# Designing a minibinder against the thioesterase FadM

A tyrosine stands out midway along a strand of the target, the acyl-CoA thioesterase FadM from Chitinophagaceae. A 92-residue minibinder is modelled around it.

Target sequence: MSRVKLHIPADLPFYTQIPVRIEDINYGGHLGHDALVSILQEARLHFLQKLDCSELDACGTGLIMGYLSVVYLQEGHYGDQLRIGIGVSEIQRSTVELCYAVSVTRSGNHVPLAEAITGLVCFDYARRKVQAVPSTLRNRLQPYLIAGNQSKLDFS

Starting binder: SPPPPAAGVEILFFAQLDGVTFPLATLVRYRGDGDEPVLDVSLNRESFERLWARADPRQRARLDEARELLRRYRGDDPDRLEDISELFAEVS

Predicted complex (target, then binder):
């Protein structure tokens, strides 16, 4: 069996670690898909904090997750310490696309668990309008760009 | 759920209202039997109806525009994904 992969680079410019907690476990005894999405958001907050940003204020704009793609490679378990790599795959007109590689080390072996992409839309909460990616934010993201500023969801 | 696509990818789209996230649409892009690009679009009707019931006329207009873009999306316009997500974000 082969699953579709997002072809995210093995080495990414930012890493953080997040433990799998008991509330993240589904009825089947494994890390739930909804829980993983929440864990990706927490990892994203760590990344944004590295840039002195938050989802409510990233260089003067809010960020709303507009789209998500996840490929699940192997199951996560309670007690796993997830290593989550983040990179910027594309900076679009209004949207910052982030890519994620989720892995764990088990008995000295690197185990990839998931790959993901989120599109984060720049949003002006005061005006309730989408806005362009601010130049300051675009500049702060440059060191984290991977492989030529190109969406990972284009597979034509 | 549909069978796993051989070379496809699943893309979920969201809107937010009052701090609540609504999954509204799923796109699956894959290659068909003749290696042609295929796009399956499905709407989460329950979430859409719940969001619609709470939405004001401006928000409803944005939802209608996003649904129409999804209906017309052929997988051959690289900017279309951003256009769709922008419209859903403006529901906020």
């Amino acid at each position: 069996m082969s699953r579709v992969k997002l072809h995210i680079p093995a080495d990414l410019p930012f890493y953080t670690q997040i433990p799998v907690r008991i509330e993240d476990i589904n009825y089947g005894g494994h890390l739930g898909h909804d829980a993983l999405v929440s864990i990706l958001q927490e990892a994203r907050l760590h990344f944004l904090q590295k840039l002195d940003c938050s989802e409510l204020d990233a260089c003067g704009t809010g960020l709303i997750m507009g789209y998500l793609s996840v490929v699940y490679l192997q199951e996560g378990h309670y007690g796993d310490q997830l290593r989550i790599g983040i990179g910027v795959s594309e900076i679009q007109r209004s949207t910052v696309e982030l890519c994620y590689a989720v892995s764990v080390t088990r008995s000295g072996n690197h185990v990839p668990l998931a790959e993901a992409i989120t599109g984060l839309v720049c949003f002006d909460y005061a005006r309730r309008k989408v806005q362009a990616v601010p130049s300051t934010l675009r500049n702060r993201l440059q060191p984290y760009l991977i492989a030529g500023n190109q969406s990972k969801l284009d597979f034509s | 759920s549909p069978p796993p696509p051989a070379a496809g990818v699943e893309i979920l789209f969201f809107a937010q209202l009052d701090g609540v996230t609504f999954p509204l649409a799923t796109l699956v892009r894959y290659r068909g039997d003749g290696d042609e690009p295929v796009l399956d679009v499905s709407l989460n009707r329950e979430s859409f109806e719940r969001l619609w019931a709470r939405a004001d006329p401006r928000q409803r207009a944005r939802l209608d525009e996003a649904r129409e873009l999804l209906r017309r999306y052929r997988g051959d316009d690289p900017d279309r994904l951003e256009d769709i997500s922008e419209l859903f974000a403006e529901v906020s």

All structures here, and all verdicts on whether a change strengthens, weakens or preserves binding, are computed rather than measured.

That tyrosine is target Tyr67. The binder's first strand pairs with the strand carrying it, while the binder's third helix runs from target Arg93 to target Val130. Every change is made in the binder, on the best design so far.

## The paired strands and their neighbours

Problem: Is Phe14Met + Ala89Tyr a stronger or weaker binder than the starting design?

Solution: Much weaker, by prediction. On the binder's first strand, Met14 keeps the backbone hydrogen bond to target Gly66 but loses the ring's contacts with target Tyr67 and Leu68. On the helix, bulky Tyr89 leaves target Val121 for Ile64, Met65 and Gly66. Either change could be responsible.

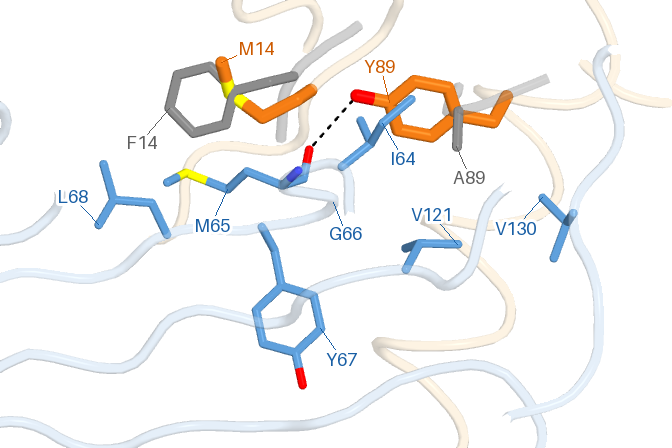
Phe14Met + Ala89Tyr near target Met65, Tyr67, Leu68 and Val121, with old side chains gray, new ones orange and target residues blue. Here and below, any dashes link polar atoms that lie close in one sampled model; a bond that most other predictions lack is treated as absent in the text.

Problem: With Arg29Ala + Asp35Gly, does the binder become less sticky toward the target?

Solution: No, it is predicted to be about equally sticky. On the binder's second strand, Ala29 loses a hydrogen bond to the backbone of target Leu153 but rests against that residue and Phe155, suggesting arginine is dispensable. Binder position 35 makes no lasting target contact.

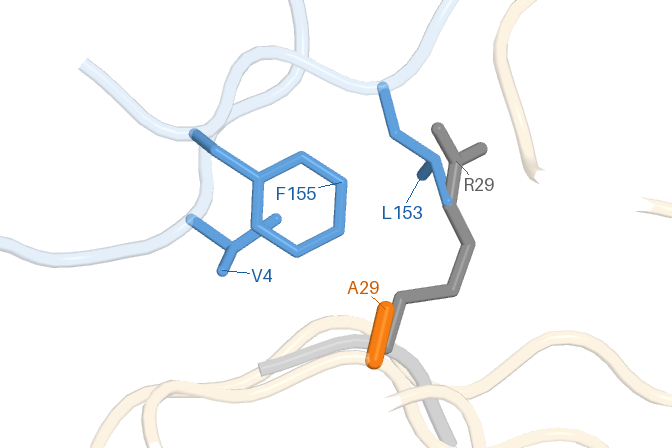
Arg29Ala near target Val4, Leu153 and Phe155, with the old binder laid onto the new pose.

Problem: Rate Phe13Tyr + Phe14Met as a modification to binding.

Solution: Harmful, the prediction says. Binder Tyr13 still lies against target Tyr67, while Met14 again gives up target Tyr67 and Leu68. A flexible methionine may cover this strand less well than a flat ring, though the extra hydroxyl at 13 could also matter.

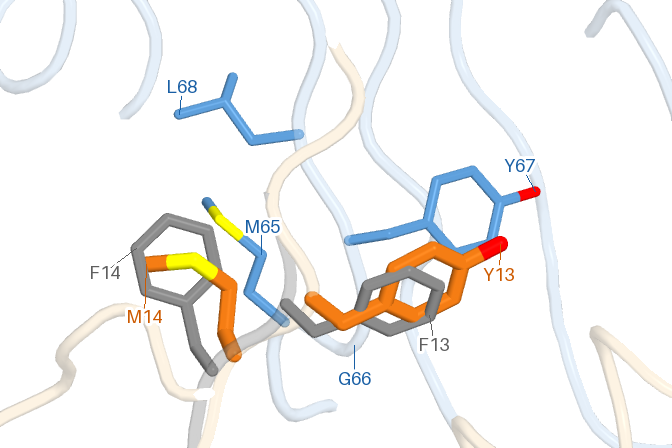
Phe13Tyr + Phe14Met beside target Met65 through Leu68.

Problem: Rate Glu10Ile + Glu90Tyr as positive, negative or null for affinity.

Solution: Strongly negative, as computed. Binder Ile10 pairs its backbone with target Val70 instead of bonding to Ser69. Near the helix end, Tyr90 only grazes target Lys129 and Val130, losing glutamate's hydrogen bond to the Val130 backbone. That may unfasten the helix.

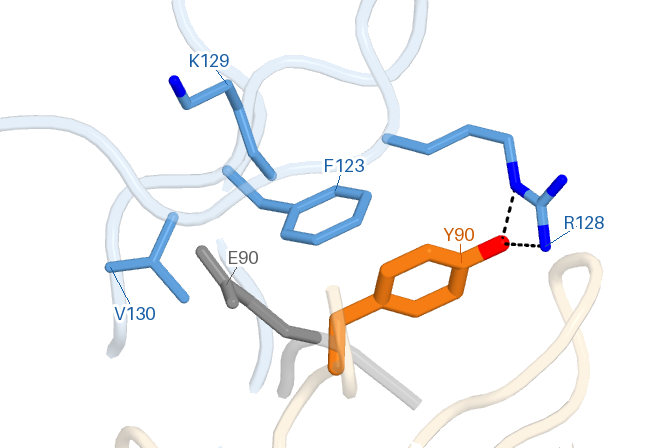
Glu90Tyr near target Phe123, Arg128, Lys129 and Val130.

Problem: Does Phe14Tyr + Glu90Leu bind more strongly or more weakly than the starting design?

Solution: Far more weakly, as modelled. Binder Tyr14 loses contact with target Tyr67. Binder Leu90 reaches target Lys129 and Val130, but its hydrocarbon side chain cannot hydrogen-bond. Binder Glu82 and Asp83 also lose their salt bridges to target Arg93.

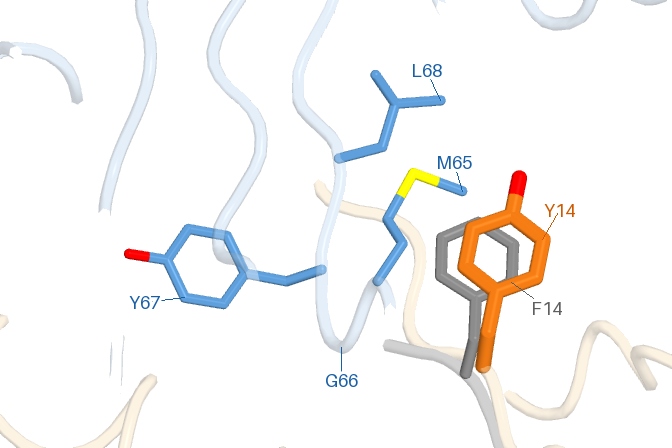
Phe14Tyr beside target Met65 through Leu68.

## The face of the third helix

Problem: Does Ala7Ile + Ala89Leu make the binder less sticky?

Solution: Yes, it is expected to be much less sticky. Binder Ile7, in a loop, finds no stable partner. Leu89 adds target Ile64 to its Val121 contact, but the binder shifts and its Phe14 loses target Leu68. Like tyrosine, leucine may be too large here.

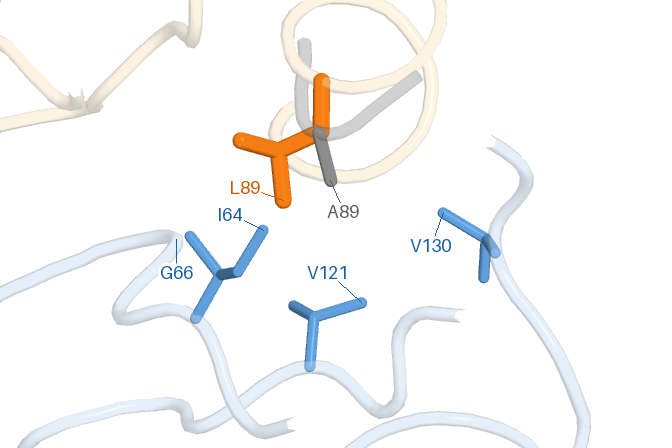
Ala89Leu near target Ile64, Gly66, Val121 and Val130.

Problem: How would you rate Gln59Arg + Ser85Ala for binding?

Solution: Harmful, by prediction. Binder Ala85 touches target Tyr67 as well as Gly66. On the second helix, Arg59 brings positive charge to the fringe of target Arg128, and the binder shifts. Repulsion is plausible but unproven.

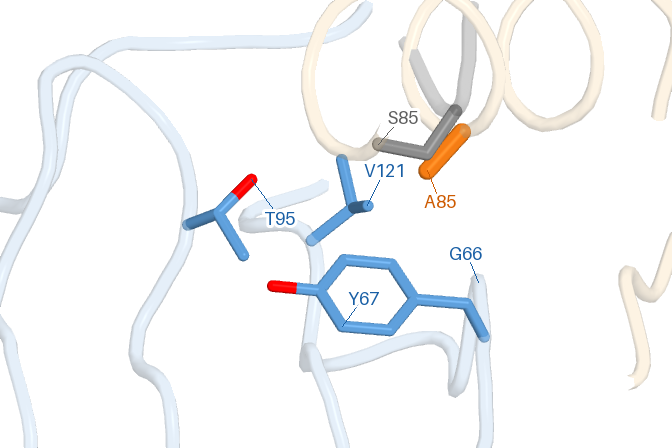
Ser85Ala near target Gly66, Tyr67, Thr95 and Val121.

Problem: Rate Arg80Phe + Ser85Ala as positive, negative or null for affinity.

Solution: Positive, as computed, and both changes carry forward. Binder Ala85 and Leu81 each gain contact with target Tyr67, and a methyl group plausibly suits this snug spot better than serine's hydroxyl. Yet Ala85 also appears in the preceding, losing variant, so its companion matters. Contacts do not explain any contribution from binder position 80, where neither residue engages the target steadily.

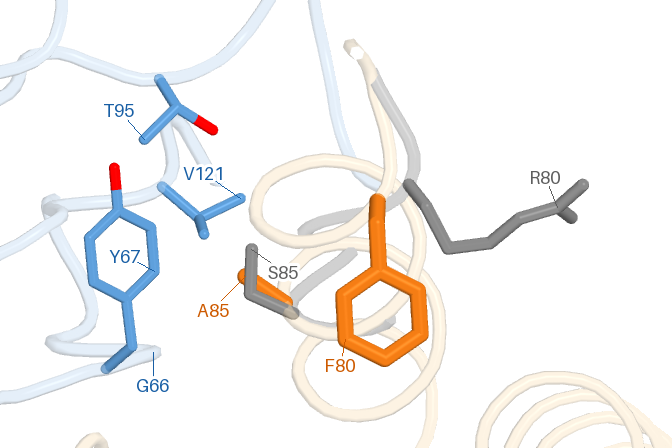
Arg80Phe + Ser85Ala with target Gly66, Tyr67, Thr95 and Val121.

Problem: Is Glu86His + Ala89Ser a stronger or weaker binder than the best design so far?

Solution: Weaker, as modelled. Binder His86 keeps target Val130 but loses the salt bridge to Arg93 and the hydrogen bond to Ser94. Binder Glu82 and Asp83 lose their bridges too. Since Ser89 still meets target Val121, the disrupted charge network is the likelier cause.

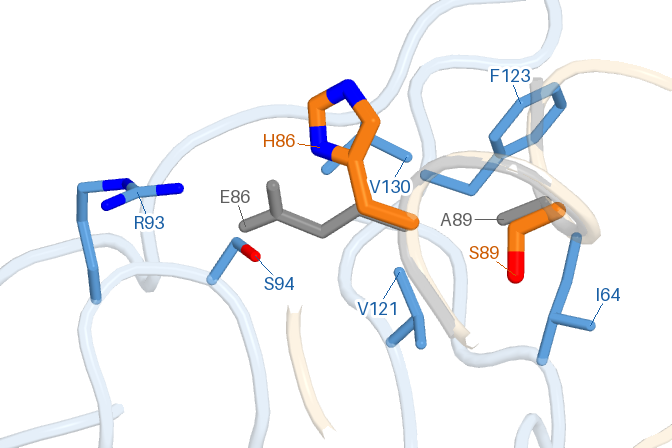
Glu86His + Ala89Ser near target Arg93, Ser94, Val121 and Val130.

Problem: With Leu81Arg + Val91Ala, does the binder become less sticky?

Solution: No, predicted stickiness is about equal, and neither change is kept. Binder Arg81 retains target Tyr67 and Leu153, adding salt bridges to the target's Glu90 and Glu97 and a hydrogen bond to its Ser151. Binder Ala91 loses a faint touch on target Arg128. The cost of stripping water from charged groups may offset the new bonds.

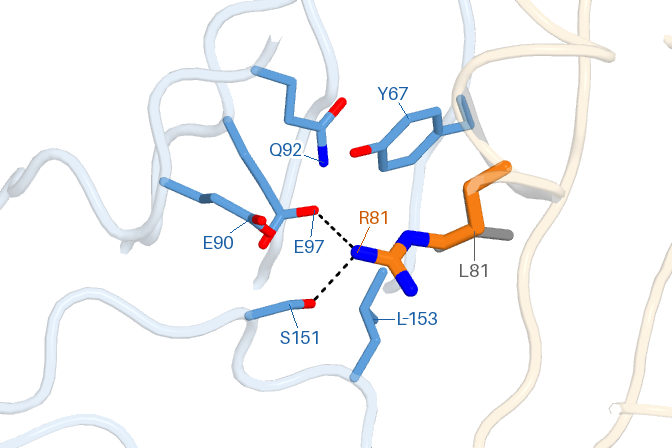
Leu81Arg among target Tyr67, Glu90, Glu97, Ser151 and Leu153.

Problem: Rate Ala89Gly + Glu90Thr as a modification to binding.

Solution: Very harmful, the prediction says. Binder Gly89 loses target Val121, and Thr90 touches target Val130 without bonding to its backbone. Binder Glu82 also loses hydrogen bonds to target Ser94 and Thr95. Both new residues favor helices less, which may add to the damage.

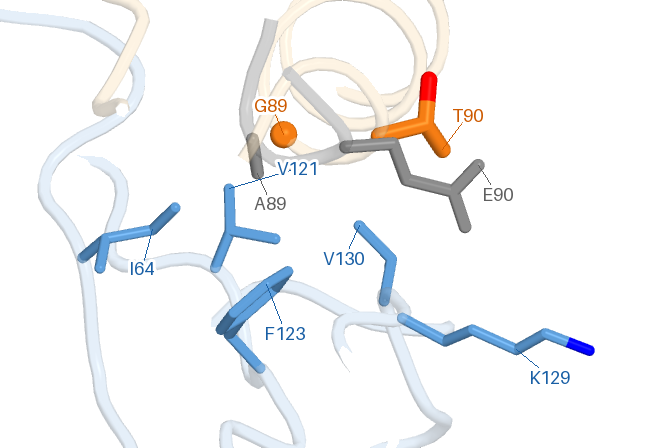
Ala89Gly + Glu90Thr near target Val121, Phe123, Lys129 and Val130.

Problem: Is Leu81Tyr + Glu82Thr positive, negative or null for affinity?

Solution: Roughly null, as computed, so it is not kept. Binder Tyr81 preserves leucine's contacts. Thr82 bonds to target Gln92 and touches Thr95, but forfeits glutamate's polar network with Arg93, Ser94 and Thr95. The contacts do not explain why this costs so little.

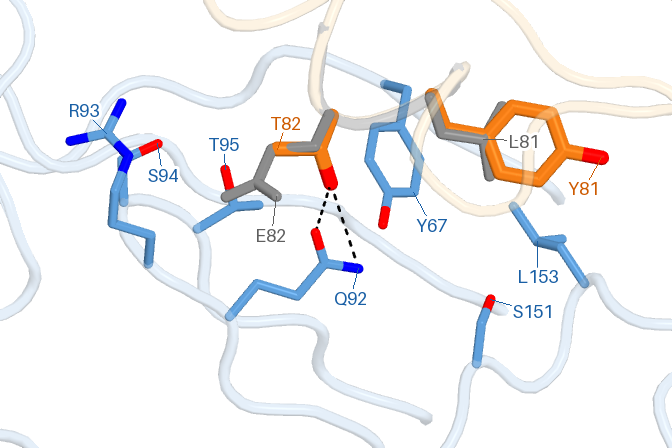
Leu81Tyr + Glu82Thr near target Tyr67, Gln92, Arg93 and Thr95.

## The sheet and the helix ends

Problem: Is Leu12Lys + Ala89Gly a stronger or weaker binder than the best design so far?

Solution: Neither: it is predicted to be about on par, and is not kept. Binder position 12 pairs with target Leu68 through its backbone, which lysine preserves. Binder Gly89 again loses target Val121. Its apparent tolerance here points to Glu90Thr as the main liability in Ala89Gly + Glu90Thr.

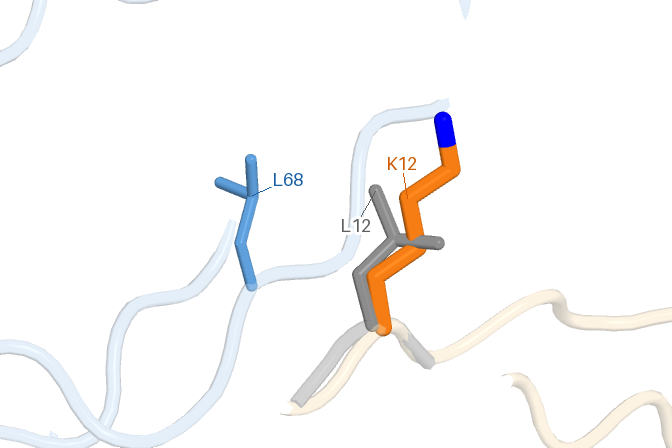
Leu12Lys beside target Leu68.

Problem: Does Phe13Tyr + Arg29Met leave the binder less sticky?

Solution: Yes, less sticky, as modelled. Binder Tyr13 still meets target Tyr67, and Met29 still meets target Phe155, so contacts offer no explanation. Suspicion falls on Tyr13, present in an earlier losing variant too, but it is never tested alone.

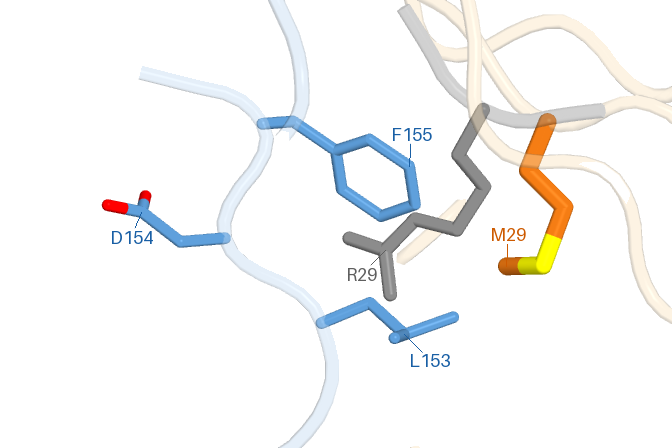
Arg29Met near target Leu153, Asp154 and Phe155.

Problem: Rate the effect of Glu10Leu + Glu90Arg on binding.

Solution: Harmful, by prediction. Binder Leu10 keeps its backbone bond to target Ser69. Binder Arg90 stays against target Val130 but loses the hydrogen bond, like every replacement tried there. Binder Glu82 and Asp83 lose their bridges to target Arg93. Positive charge may also sit poorly near target Arg128 and Lys129.

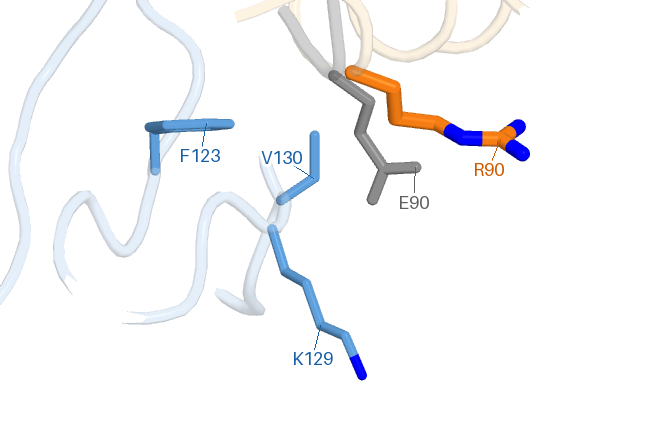
Glu90Arg near target Phe123, Lys129 and Val130.

## Around the target's chain ends

Problem: Rate Arg29Leu + Leu81Arg as positive, negative or null for affinity.

Solution: Positive, as computed, and both changes carry forward. Binder Leu29 spans target Val4 and Phe155, a nonpolar patch suited to leucine. Binder Arg81 lies along target Tyr67 and forms a salt bridge with Glu97. Arg81 brings no net gain alongside Val91Ala, so Leu29 or the combination may make the difference.

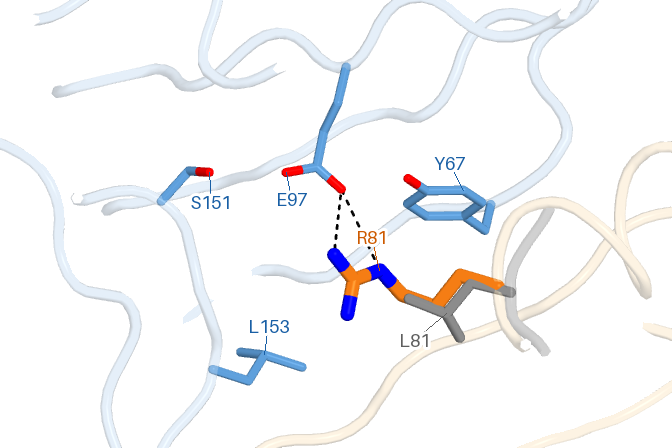
Leu81Arg near target Tyr67, Glu97, Ser151 and Leu153.

Problem: Is Pro37Leu + Tyr73Met a stronger or weaker binder than the best design so far?

Solution: Much weaker, by prediction. On the binder's third strand, Leu37 touches target Phe155 as proline does, while binder loop position 73 has no steady partner. Elsewhere, binder Ile11 loses target Tyr67, and binder Glu90 loses its bond to target Val130. The changes may disturb the binder's own fold.

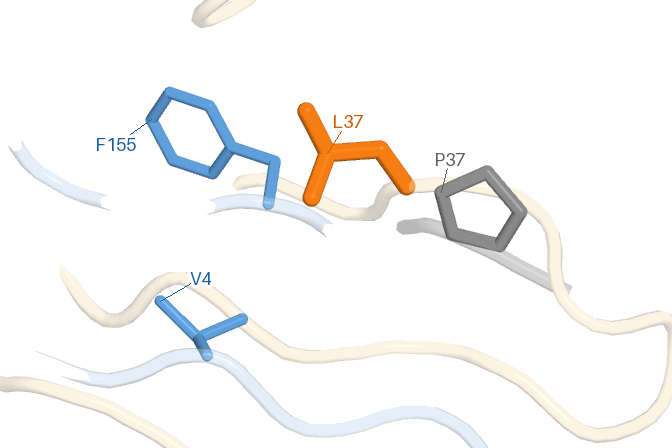
Pro37Leu near target Val4 and Phe155.

Problem: With Ala7Gly + Asp76Asn, does the binder become less sticky?

Solution: Yes, it is expected to be less sticky. Binder Gly7 gains a backbone hydrogen bond with target Val4, which alanine only brushes, and binder loop position 76 makes no lasting contact. The contacts leave this loss unexplained.

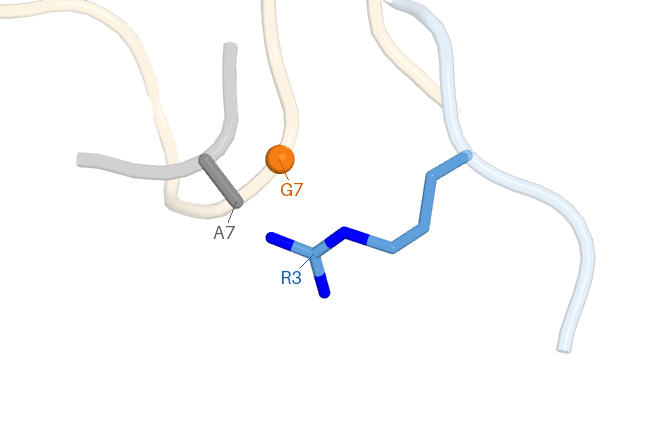
Ala7Gly near target Arg3.

## The whole interface

The best design overall carries Arg29Leu + Arg80Phe + Leu81Arg + Ser85Ala. It is predicted to bind far better than the start, with a confidently modelled interface.

Final binder: SPPPPAAGVEILFFAQLDGVTFPLATLVLYRGDGDEPVLDVSLNRESFERLWARADPRQRARLDEARELLRRYRGDDPDFREDIAELFAEVS

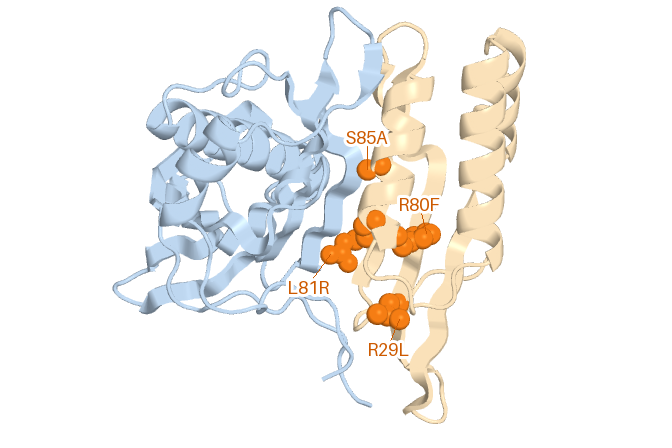
The final complex, with the target pale blue, the binder pale orange and side chains that differ from the start as orange spheres.

Because changes come in pairs, preferences at single positions are inferences. The predictions favor a binder strand paired with target Gly66 through Ser69, with phenylalanines at binder 13 and 14 against target Tyr67. Nearby, they favor leucine at binder 29 for target Val4 and Phe155, together with arginine at binder 81 for target Glu97.

Along the helix, they favor small residues at binder 85 and 89, with Ala85 accompanied by Phe80. Glutamate is preferred at binder 86, for target Arg93 and Ser94, and at binder 90, for the backbone of target Val130. Binder Glu82 appears more replaceable than its contacts suggest.

The predictions argue against bulk at binder 89, replacing binder Phe14 or Glu90, and changing binder Pro37 and Tyr73 together.